Mutations in a nanobody modelled against a Paenibacillus transcriptional repressor

The target was a transcriptional repressor from Paenibacillus, possibly a single domain of the full protein. The site lay near its N-terminus and comprised helical surfaces and adjoining loops, with a mixture of hydrophobic and charged side chains.

Target sequence: MAMELDMALDKLKSTGVRMTPQRYAILSFLLQSMTHPTADEIYRALADRFPSMSVATVYNNLKVFIEAGLVRELTYGDDSSRFDADMSEHYHAICEHCGTIADFEFPPLTEIEVAAATHTGFQVHGHRMEVYGICSACAKRVSH

Starting nanobody (VHH) sequence: EVQLVESGGGLVQAGGSLRLSCVASGIPFSDNFLAWYRQPPGNERDWVATIVRDYTDYADSVKGRFTVSRDNAKNTLYLQMNSLEPEDTATYYCWDYQNRIWGQGTLVTVSS

A model of the two together, with the target as the first chain:
């Protein structure tokens, strides 16, 4: 956690994003979160410290963090977006049986971005990747 | 229990300088996210400056004129205020995010 905060502060210096108290609180909550909260969940967690902060303010600060590469927006189905602090290089595995989302570390798949640019002519700005399968708990329930 | 006590406020003429101090007792500041806020008469508290570890940042209205710093050995947060303007008149508060505590405030009055 302290190491991840150092990396976030370094990123902010390099991108010029200002670290206001509200932004620190949102980023710190995400870095400490064991879940992928929605903007409303973030707002509710911080409302007592920032009584004048609105859900709209939370969204606006998350947008700033997404543009700076500090936070990732996760959208699954037609549910509200969820947010993850993108401080370490990691991807998501999704259990098709129970819906559990697990993080795993892997070097960025930059080759896919190069391949996409070559084949489509796009100026590629990034990618998102998830893997799907059955989590260990669900696999044990059906194991032979 | 952590207590924060600001000092160094007072009356100063425009263009002058003032140094505010905020002393913590009960627990060290350490790596905590610390901030200065100010509340102008009849208005809400406005963020002024932050410091966490060696990272600092400022509101646009004070950037280049104010400097936040800390002295961990003295458990003290500072705000050096230069080129003061009448619009800087406010009660100044220090804030420790991790401990969820405000100081009692110190009044700064900048006369024209």
């Amino acid at each position: 956690m302290a190491m991840e905060l150092d990396m976030a502060l370094d990123k902010l210096k390099s991108t010029g994003v200002r670290m206001t108290p509200q932004r620190y609180a949102i980023l710190s909550f995400l870095l400490q979160s064991m879940t992928h909260p929605t903007a409303d969940e973030i707002y509710r967690a911080l409302a007592d410290r920032f009584p004048s902060m609105s859900v709209a303010t939370v969204y606006n600060n998350l947008k700033v963090f997404i543009e700076a590469g500090l936070v990732r927006e996760l959208t699954y189905g037609d549910d509200s977006s969820r947010f993850d602090a993108d401080m370490s290089e990691h991807y998501h595995a999704i259990c098709e049986h129970c819906g559990t989302i697990a993080d795993f570390e892997f070097p960025p798949l930059t080759e896919i971005e190069v391949a996409a640019a070559t084949h489509t002519g796009f100026q590629v700005h990034g990618h998102r990747m998830e893997v799907y399968g059955i989590c260990s708990a669900c696999a044990k329930r059906v194991s032979h | 229990e952590v207590q924060l006590v600001e000092s160094g406020g007072g009356l100063v003429q425009a263009g002058g300088s003032l140094r505010l101090s905020c002393v913590a007792s009960g627990i060290p500041f350490s790596d905590n996210f610390l901030a200065w806020y100010r509340q102008p008469p009849g208005n809400e508290r406005d963020w002024v400056a932050t410091i966490v570890r060696d990272y600092t940042d400022y509101a646009d209205s004070v950037k280049g004129r104010f400097t936040v710093s800390r002295d961990n050995a003295k458990n003290t947060l500072y705000l050096q205020m230069n080129s003061l303007e009448p619009e800087d008149t406010a009660t100044y508060y220090c804030w420790d995010y991790q401990n969820r505590i405000w100081g009692q405030g110190t009044l700064v009055t900048v006369s024209s």

Residues were numbered sequentially along each chain, without an antibody numbering scheme. All structures and all changes in binding came from computation, and none was measured. In each round a script mutated the working design, meaning the best one so far, and the variant was compared with it.

Round 1. Binder Tyr58, in CDR2, was mutated to Asp, and Trp95, in CDR3, to Tyr. Tyr58 had only grazed target Arg18, while Trp95 had rested against target Pro21 and Phe50. The calculation disfavored the pair, and the starting design was retained. The variant could not be placed reliably on the target. A smaller ring at position 95 may have covered the hydrophobic surface less well, but the two effects could not be separated.

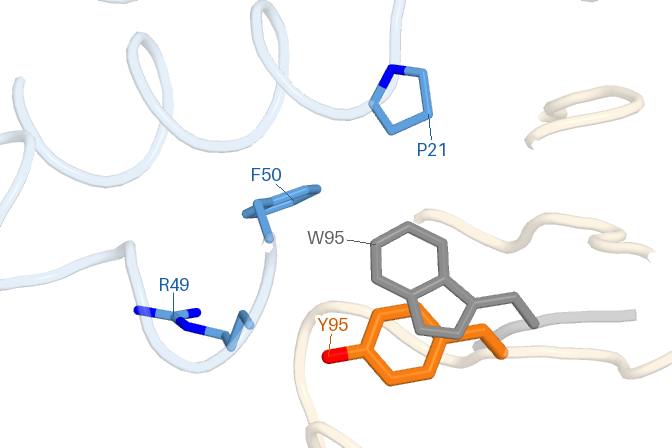
Trp95 to Tyr beside target Pro21, Arg49 and Phe50, with the old side chain gray, the new one orange and target residues blue, as in all close-ups. Only one of the repeated predictions is pictured each time, with dashes for its possible hydrogen bonds; a bond that most other predictions lack is treated as absent in the text.

Round 2. Binder Val52, a CDR2 residue in contact with target Leu9, was mutated to Tyr. Predicted affinity was far lower, and the mutation was discarded. No dependable binding mode emerged. A large, rigid ring probably did not fit the space that valine had occupied against the helix.

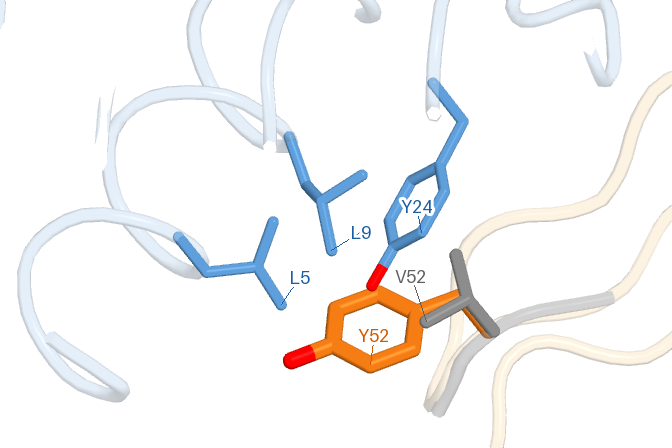
Val52 to Tyr, overlaid on the earlier design's pose, with target Leu5, Leu9 and Tyr24.

Round 3. In CDR2, binder Arg53 was mutated to Pro and Asp57 to Thr. Arg53 had formed a salt bridge with target Asp6, a hydrogen bond to the Ala2 backbone and a contact with Leu5. Asp57 had lain against target Arg18 and hydrogen-bonded to the Met19 backbone. By the model, the variant was much less likely to bind, and it was dropped. Its position on the target was uncertain. Each mutation removed a charge that complemented the target, and proline may also have distorted the loop, so either could have been responsible.

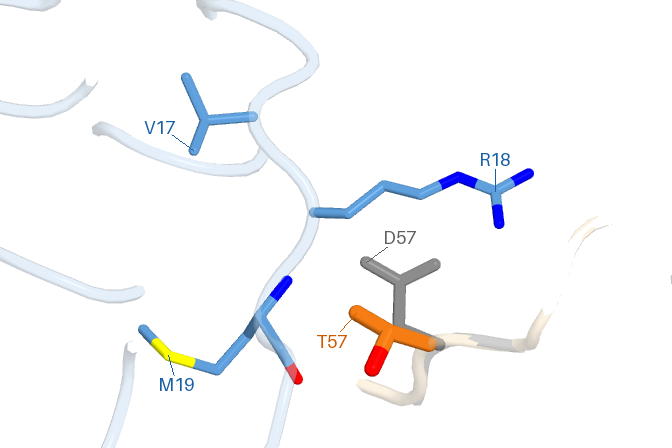
Asp57 to Thr, overlaid on the earlier design's pose, with target Val17, Arg18 and Met19.

Round 4. Binder Tyr55, in CDR2, was mutated to Arg. Its ring had lain against target Leu9, Lys13 and Met19. Predicted affinity was higher, and the variant became the working design. Arg55 touched target Leu9 and Leu12 and hydrogen-bonded to the Val17 backbone. Binder Asp57 gained contact with Met19, while Arg53 settled against Asp6 but lost its bond to Ala2. Removing the bulky ring may have let the loop seat more comfortably, so the gain did not necessarily come from the new hydrogen bond.

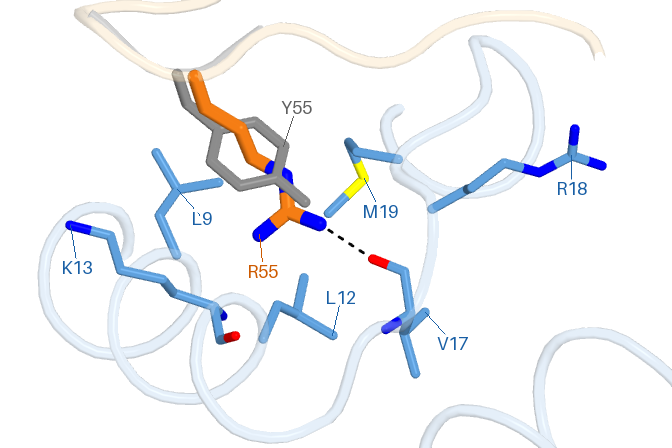
Tyr55 to Arg among target Leu9, Leu12, Lys13, Val17, Arg18 and Met19.

Round 5. Binder Tyr97, in CDR3, was mutated to Phe. The tyrosine had contacted target Tyr24, Ala25 and Arg49, and had hydrogen-bonded to Arg49. The change was expected to hurt binding and was not kept. Phe97 preserved the packing and also reached target Phe50, but the hydrogen bond was gone. The hydroxyl may have supplied a polar interaction or helped to position the ring.

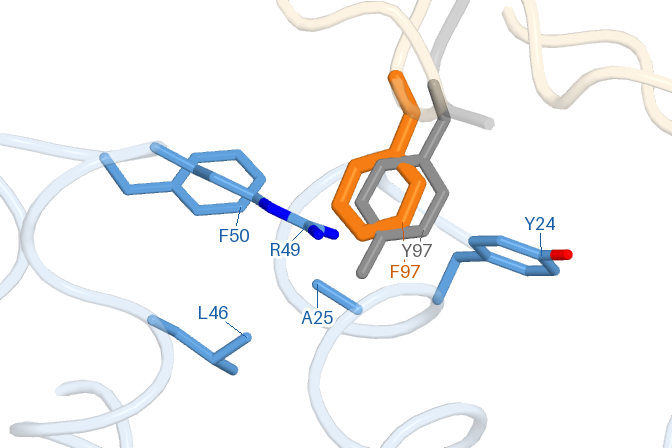
Tyr97 to Phe with target Tyr24, Ala25, Leu46, Arg49 and Phe50.

Round 6. Binder Arg55 was mutated to Lys and Tyr97 to Leu. Arg55 had engaged target Leu9, Leu12 and the Val17 backbone, and Tyr97 had engaged Tyr24, Ala25 and Arg49. This combination was strongly disfavored by the calculation, leaving the working design unchanged. The model found no trustworthy arrangement of the complex. Loss of the broad aromatic face at position 97 was a plausible cause, although the lysine was never tested alone.

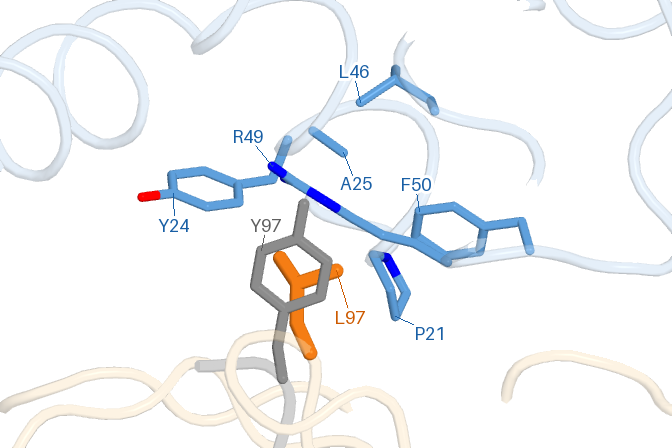
Tyr97 to Leu with target Pro21, Tyr24, Ala25, Arg49 and Phe50.

Round 7. Binder Asp57, which touched target Arg18 and Met19 and hydrogen-bonded to the Met19 backbone, was mutated to Val. Predicted affinity fell sharply, so Asp57 stayed. The variant lacked a well-defined pose. A valine side chain cannot accept a hydrogen bond or offset the charge of an arginine, which probably made it a poor partner for this loop.

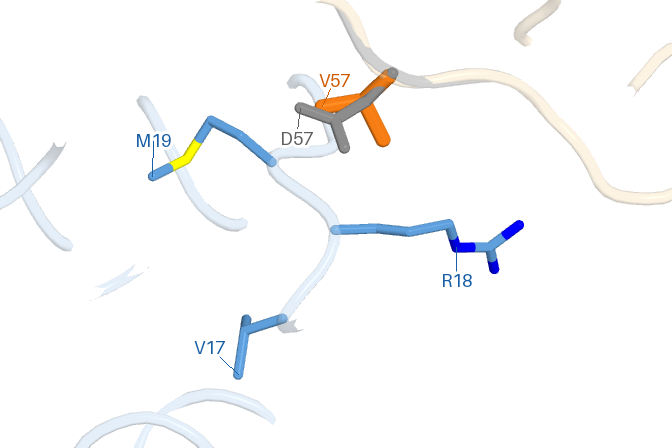
Asp57 to Val, overlaid on the earlier design's pose, with target Val17, Arg18 and Met19.

Round 8. Binder Phe33, in CDR1, was mutated to Tyr, together with Asp57 to Leu. Phe33 had sat against target Met19, Pro21 and Tyr24, and Asp57 against Arg18 and Met19. The model rated the variant far less likely to bind, and neither mutation was carried forward. No reliable complex was obtained. A hydroxyl may have been awkward in the largely nonpolar surroundings of position 33, but losing the aspartate could have been enough by itself.

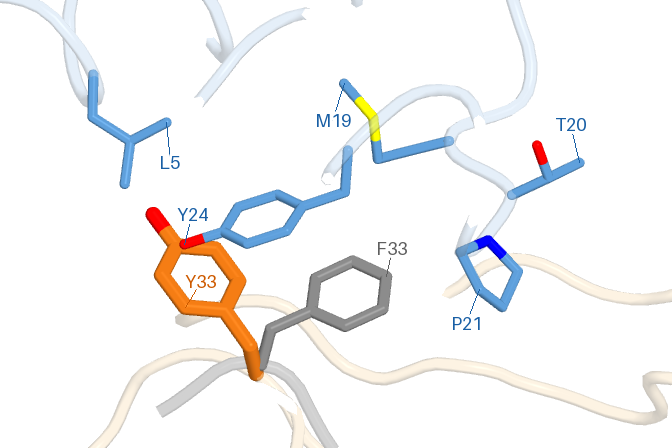
Phe33 to Tyr, overlaid on the earlier design's pose, with target Met19, Thr20, Pro21 and Tyr24.

Round 9. Binder Thr50, in CDR2, was mutated to Val, and Arg100, in CDR3, to Asp. Thr50 had touched target Pro21 and hydrogen-bonded to the Met19 backbone. Arg100 had lain against target Arg49, bringing like charges together. The calculation favored the pair, and both entered the working design. Asp100 formed a salt bridge with Arg49, while Val50 gave up the hydrogen bond and met target Tyr24. Neighbouring contacts shifted too: binder Phe33 exchanged Met19 for Ala25, and Asp57 lost touch with Arg18. Turning repulsion into attraction was a likely contributor, but neither mutation was isolated.

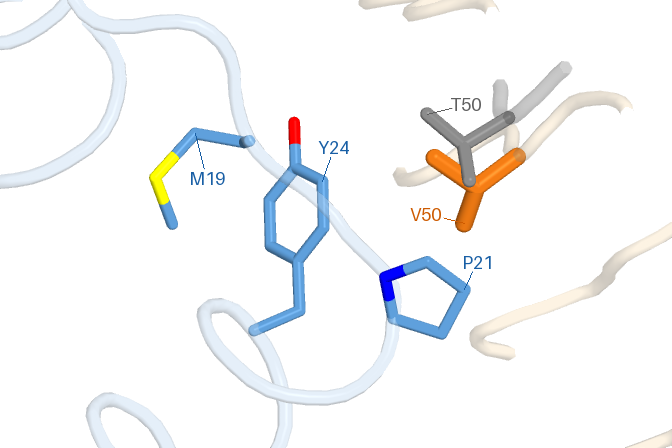
Thr50 to Val with target Met19, Pro21 and Tyr24.

Round 10. Binder Gln98, in CDR3, was mutated to Glu. Although it had hydrogen-bonded to target Tyr24 in the starting design, it now only brushed target Gln32 and Arg49. The mutation was expected to help binding and was adopted. Glu98 lay against Tyr24 and hydrogen-bonded to it, whereas binder Val50 and Arg55 lost their interactions with that residue. Binder Trp47 and Asp57 picked up contact with target Arg18, and Arg55 bonded to the Leu9 backbone. A carboxylate is a strong acceptor for a tyrosine hydroxyl, which may have explained the gain.

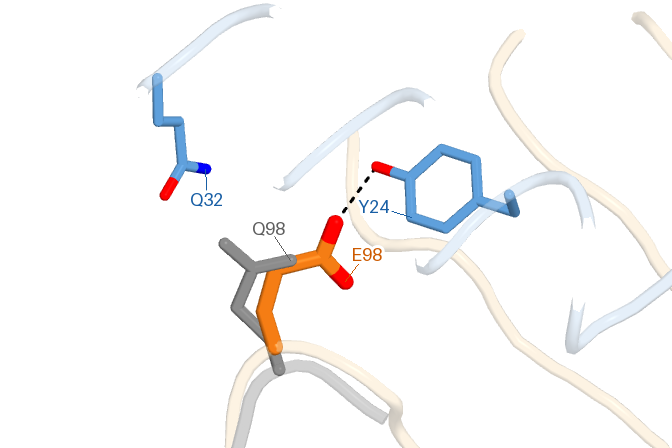
Gln98 to Glu with target Tyr24 and Gln32.

Round 11. Binder Tyr97 was mutated to Asp. By this stage it packed against target Tyr24, Ala25, Arg49 and Phe50, with a backbone hydrogen bond to Arg49. Predicted affinity was much lower, and the tyrosine was retained. Asp97 made a salt bridge with Arg49 and still touched Tyr24, but no longer reached Ala25 or Phe50. Binder Glu98 also lost its packing against Tyr24. The added ion pair apparently could not make up for the surface that the ring had covered.

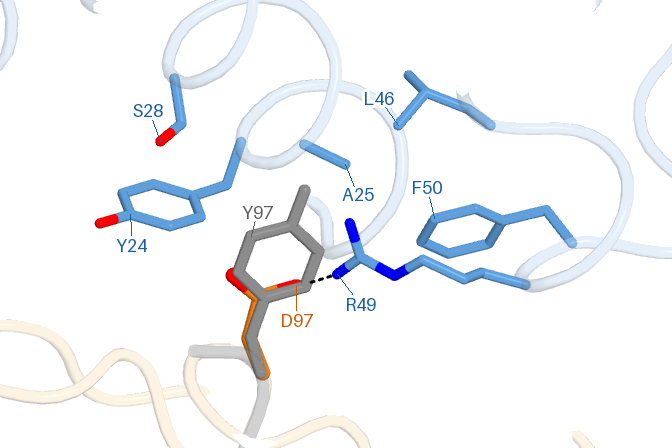
Tyr97 to Asp with target Tyr24, Ala25, Ser28, Arg49 and Phe50.

Round 12. Binder Arg55, which touched target Leu12 and hydrogen-bonded to the backbones of Leu9 and Val17, was mutated to Val. Predicted affinity was essentially unchanged, and the working design kept its arginine. Val55 simply rested against Leu9. The hydrogen bonds thus seemed dispensable, consistent with the gain in round 4 having come largely from removal of the tyrosine ring.

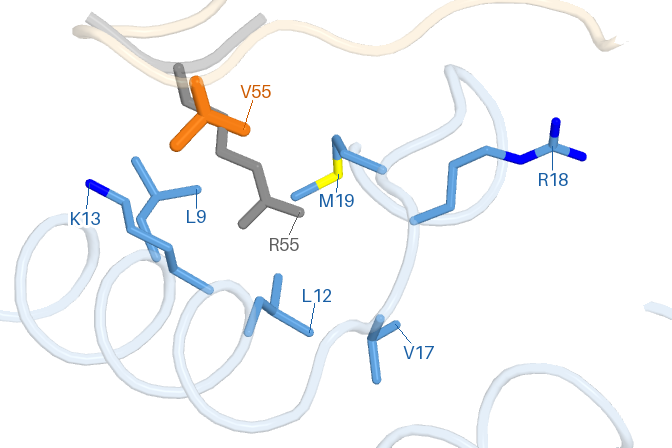
Arg55 to Val among target Leu9, Leu12, Lys13, Val17, Arg18 and Met19.

Round 13. Binder Val52, now touching target Leu9 and Tyr24, was mutated to Met. By the model, the variant was about as likely to bind as the working design, which was left as it stood. Met52 contacted target Met19 and Tyr24, and binder Phe33 and Val50 also reached Met19. Arg55 traded its bonds to Leu9 and Val17 for one to the target Asp6 backbone. A flexible hydrophobic chain could presumably adapt to a space that the tyrosine ring could not.

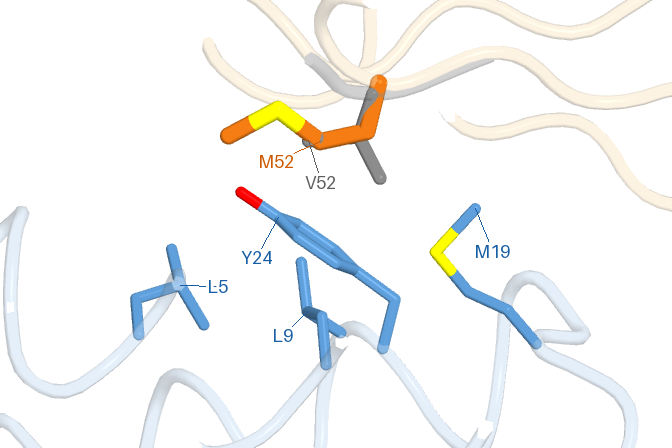
Val52 to Met with target Leu5, Leu9, Met19 and Tyr24.

Round 14. Binder Tyr97, still set against target Tyr24, Ala25, Arg49 and Phe50, was mutated to Glu. This was expected to hurt binding severely, and it was rejected. The variant could not be positioned with confidence. As with aspartate, a negative charge near Arg49 appeared to be no substitute for aromatic packing.

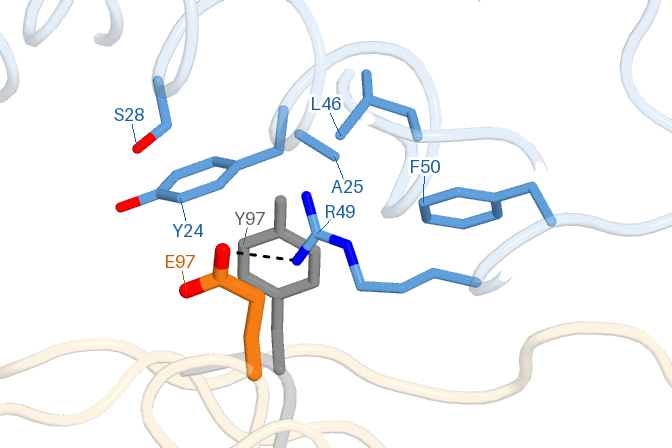
Tyr97 to Glu with target Tyr24, Ala25, Ser28, Arg49 and Phe50.

Round 15. Binder Asp57 was mutated to Leu, this time alone. It had contacted target Arg18 and Met19 and hydrogen-bonded to the Met19 backbone. The calculation strongly disfavored the mutation, and it was set aside. No credible pose was found. Like valine, leucine probably left the target loop without a polar partner. This mutation could have accounted for the result of round 8, so the effect of Phe33 to Tyr remained unknown.

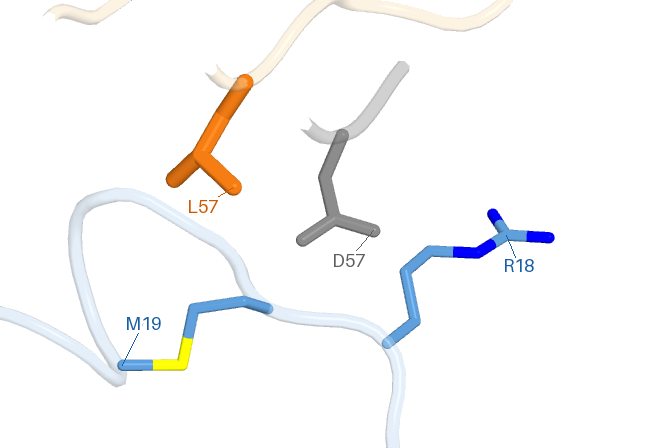
Asp57 to Leu with target Arg18 and Met19.

The best design overall was the one reached in round 10, carrying Thr50 to Val, Tyr55 to Arg, Gln98 to Glu and Arg100 to Asp. Its predicted affinity was far higher than that of the starting design, and its interface was modelled with confidence.

Final nanobody sequence: EVQLVESGGGLVQAGGSLRLSCVASGIPFSDNFLAWYRQPPGNERDWVAVIVRDRTDYADSVKGRFTVSRDNAKNTLYLQMNSLEPEDTATYYCWDYENDIWGQGTLVTVSS

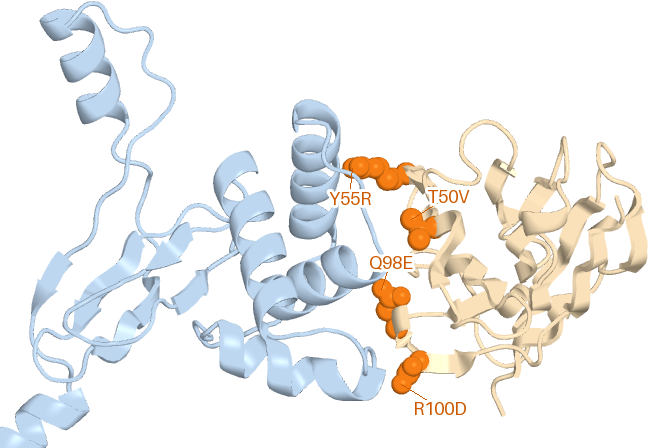
The final complex, with the target pale blue, the binder pale orange and side chains that differ from the start as orange spheres.

Taken together, the predictions favored a hydrophobic centre bordered by well-matched polar groups. Binder Phe33, Tyr37, Trp47 and Val50 surrounded target Pro21, and Trp95 met Phe50, although none of these was tested singly. The clearest preferences were for Asp at binder position 57, against the Arg18 and Met19 loop, and Tyr at position 97, across Tyr24, Ala25, Arg49 and Phe50. Acidic side chains also suited the edges, with Glu98 at target Tyr24, Asp100 at Arg49 and the untested Asp60 at Arg18, while binder Arg53 complemented target Asp6. Near target Leu9 there was more latitude, with Val or Met acceptable at position 52 and Arg or Val at 55. The predictions argued against tyrosine at either of those positions, hydrophobic residues at 57, replacing Tyr97 even to gain a salt bridge, and probably a positive charge facing Arg49.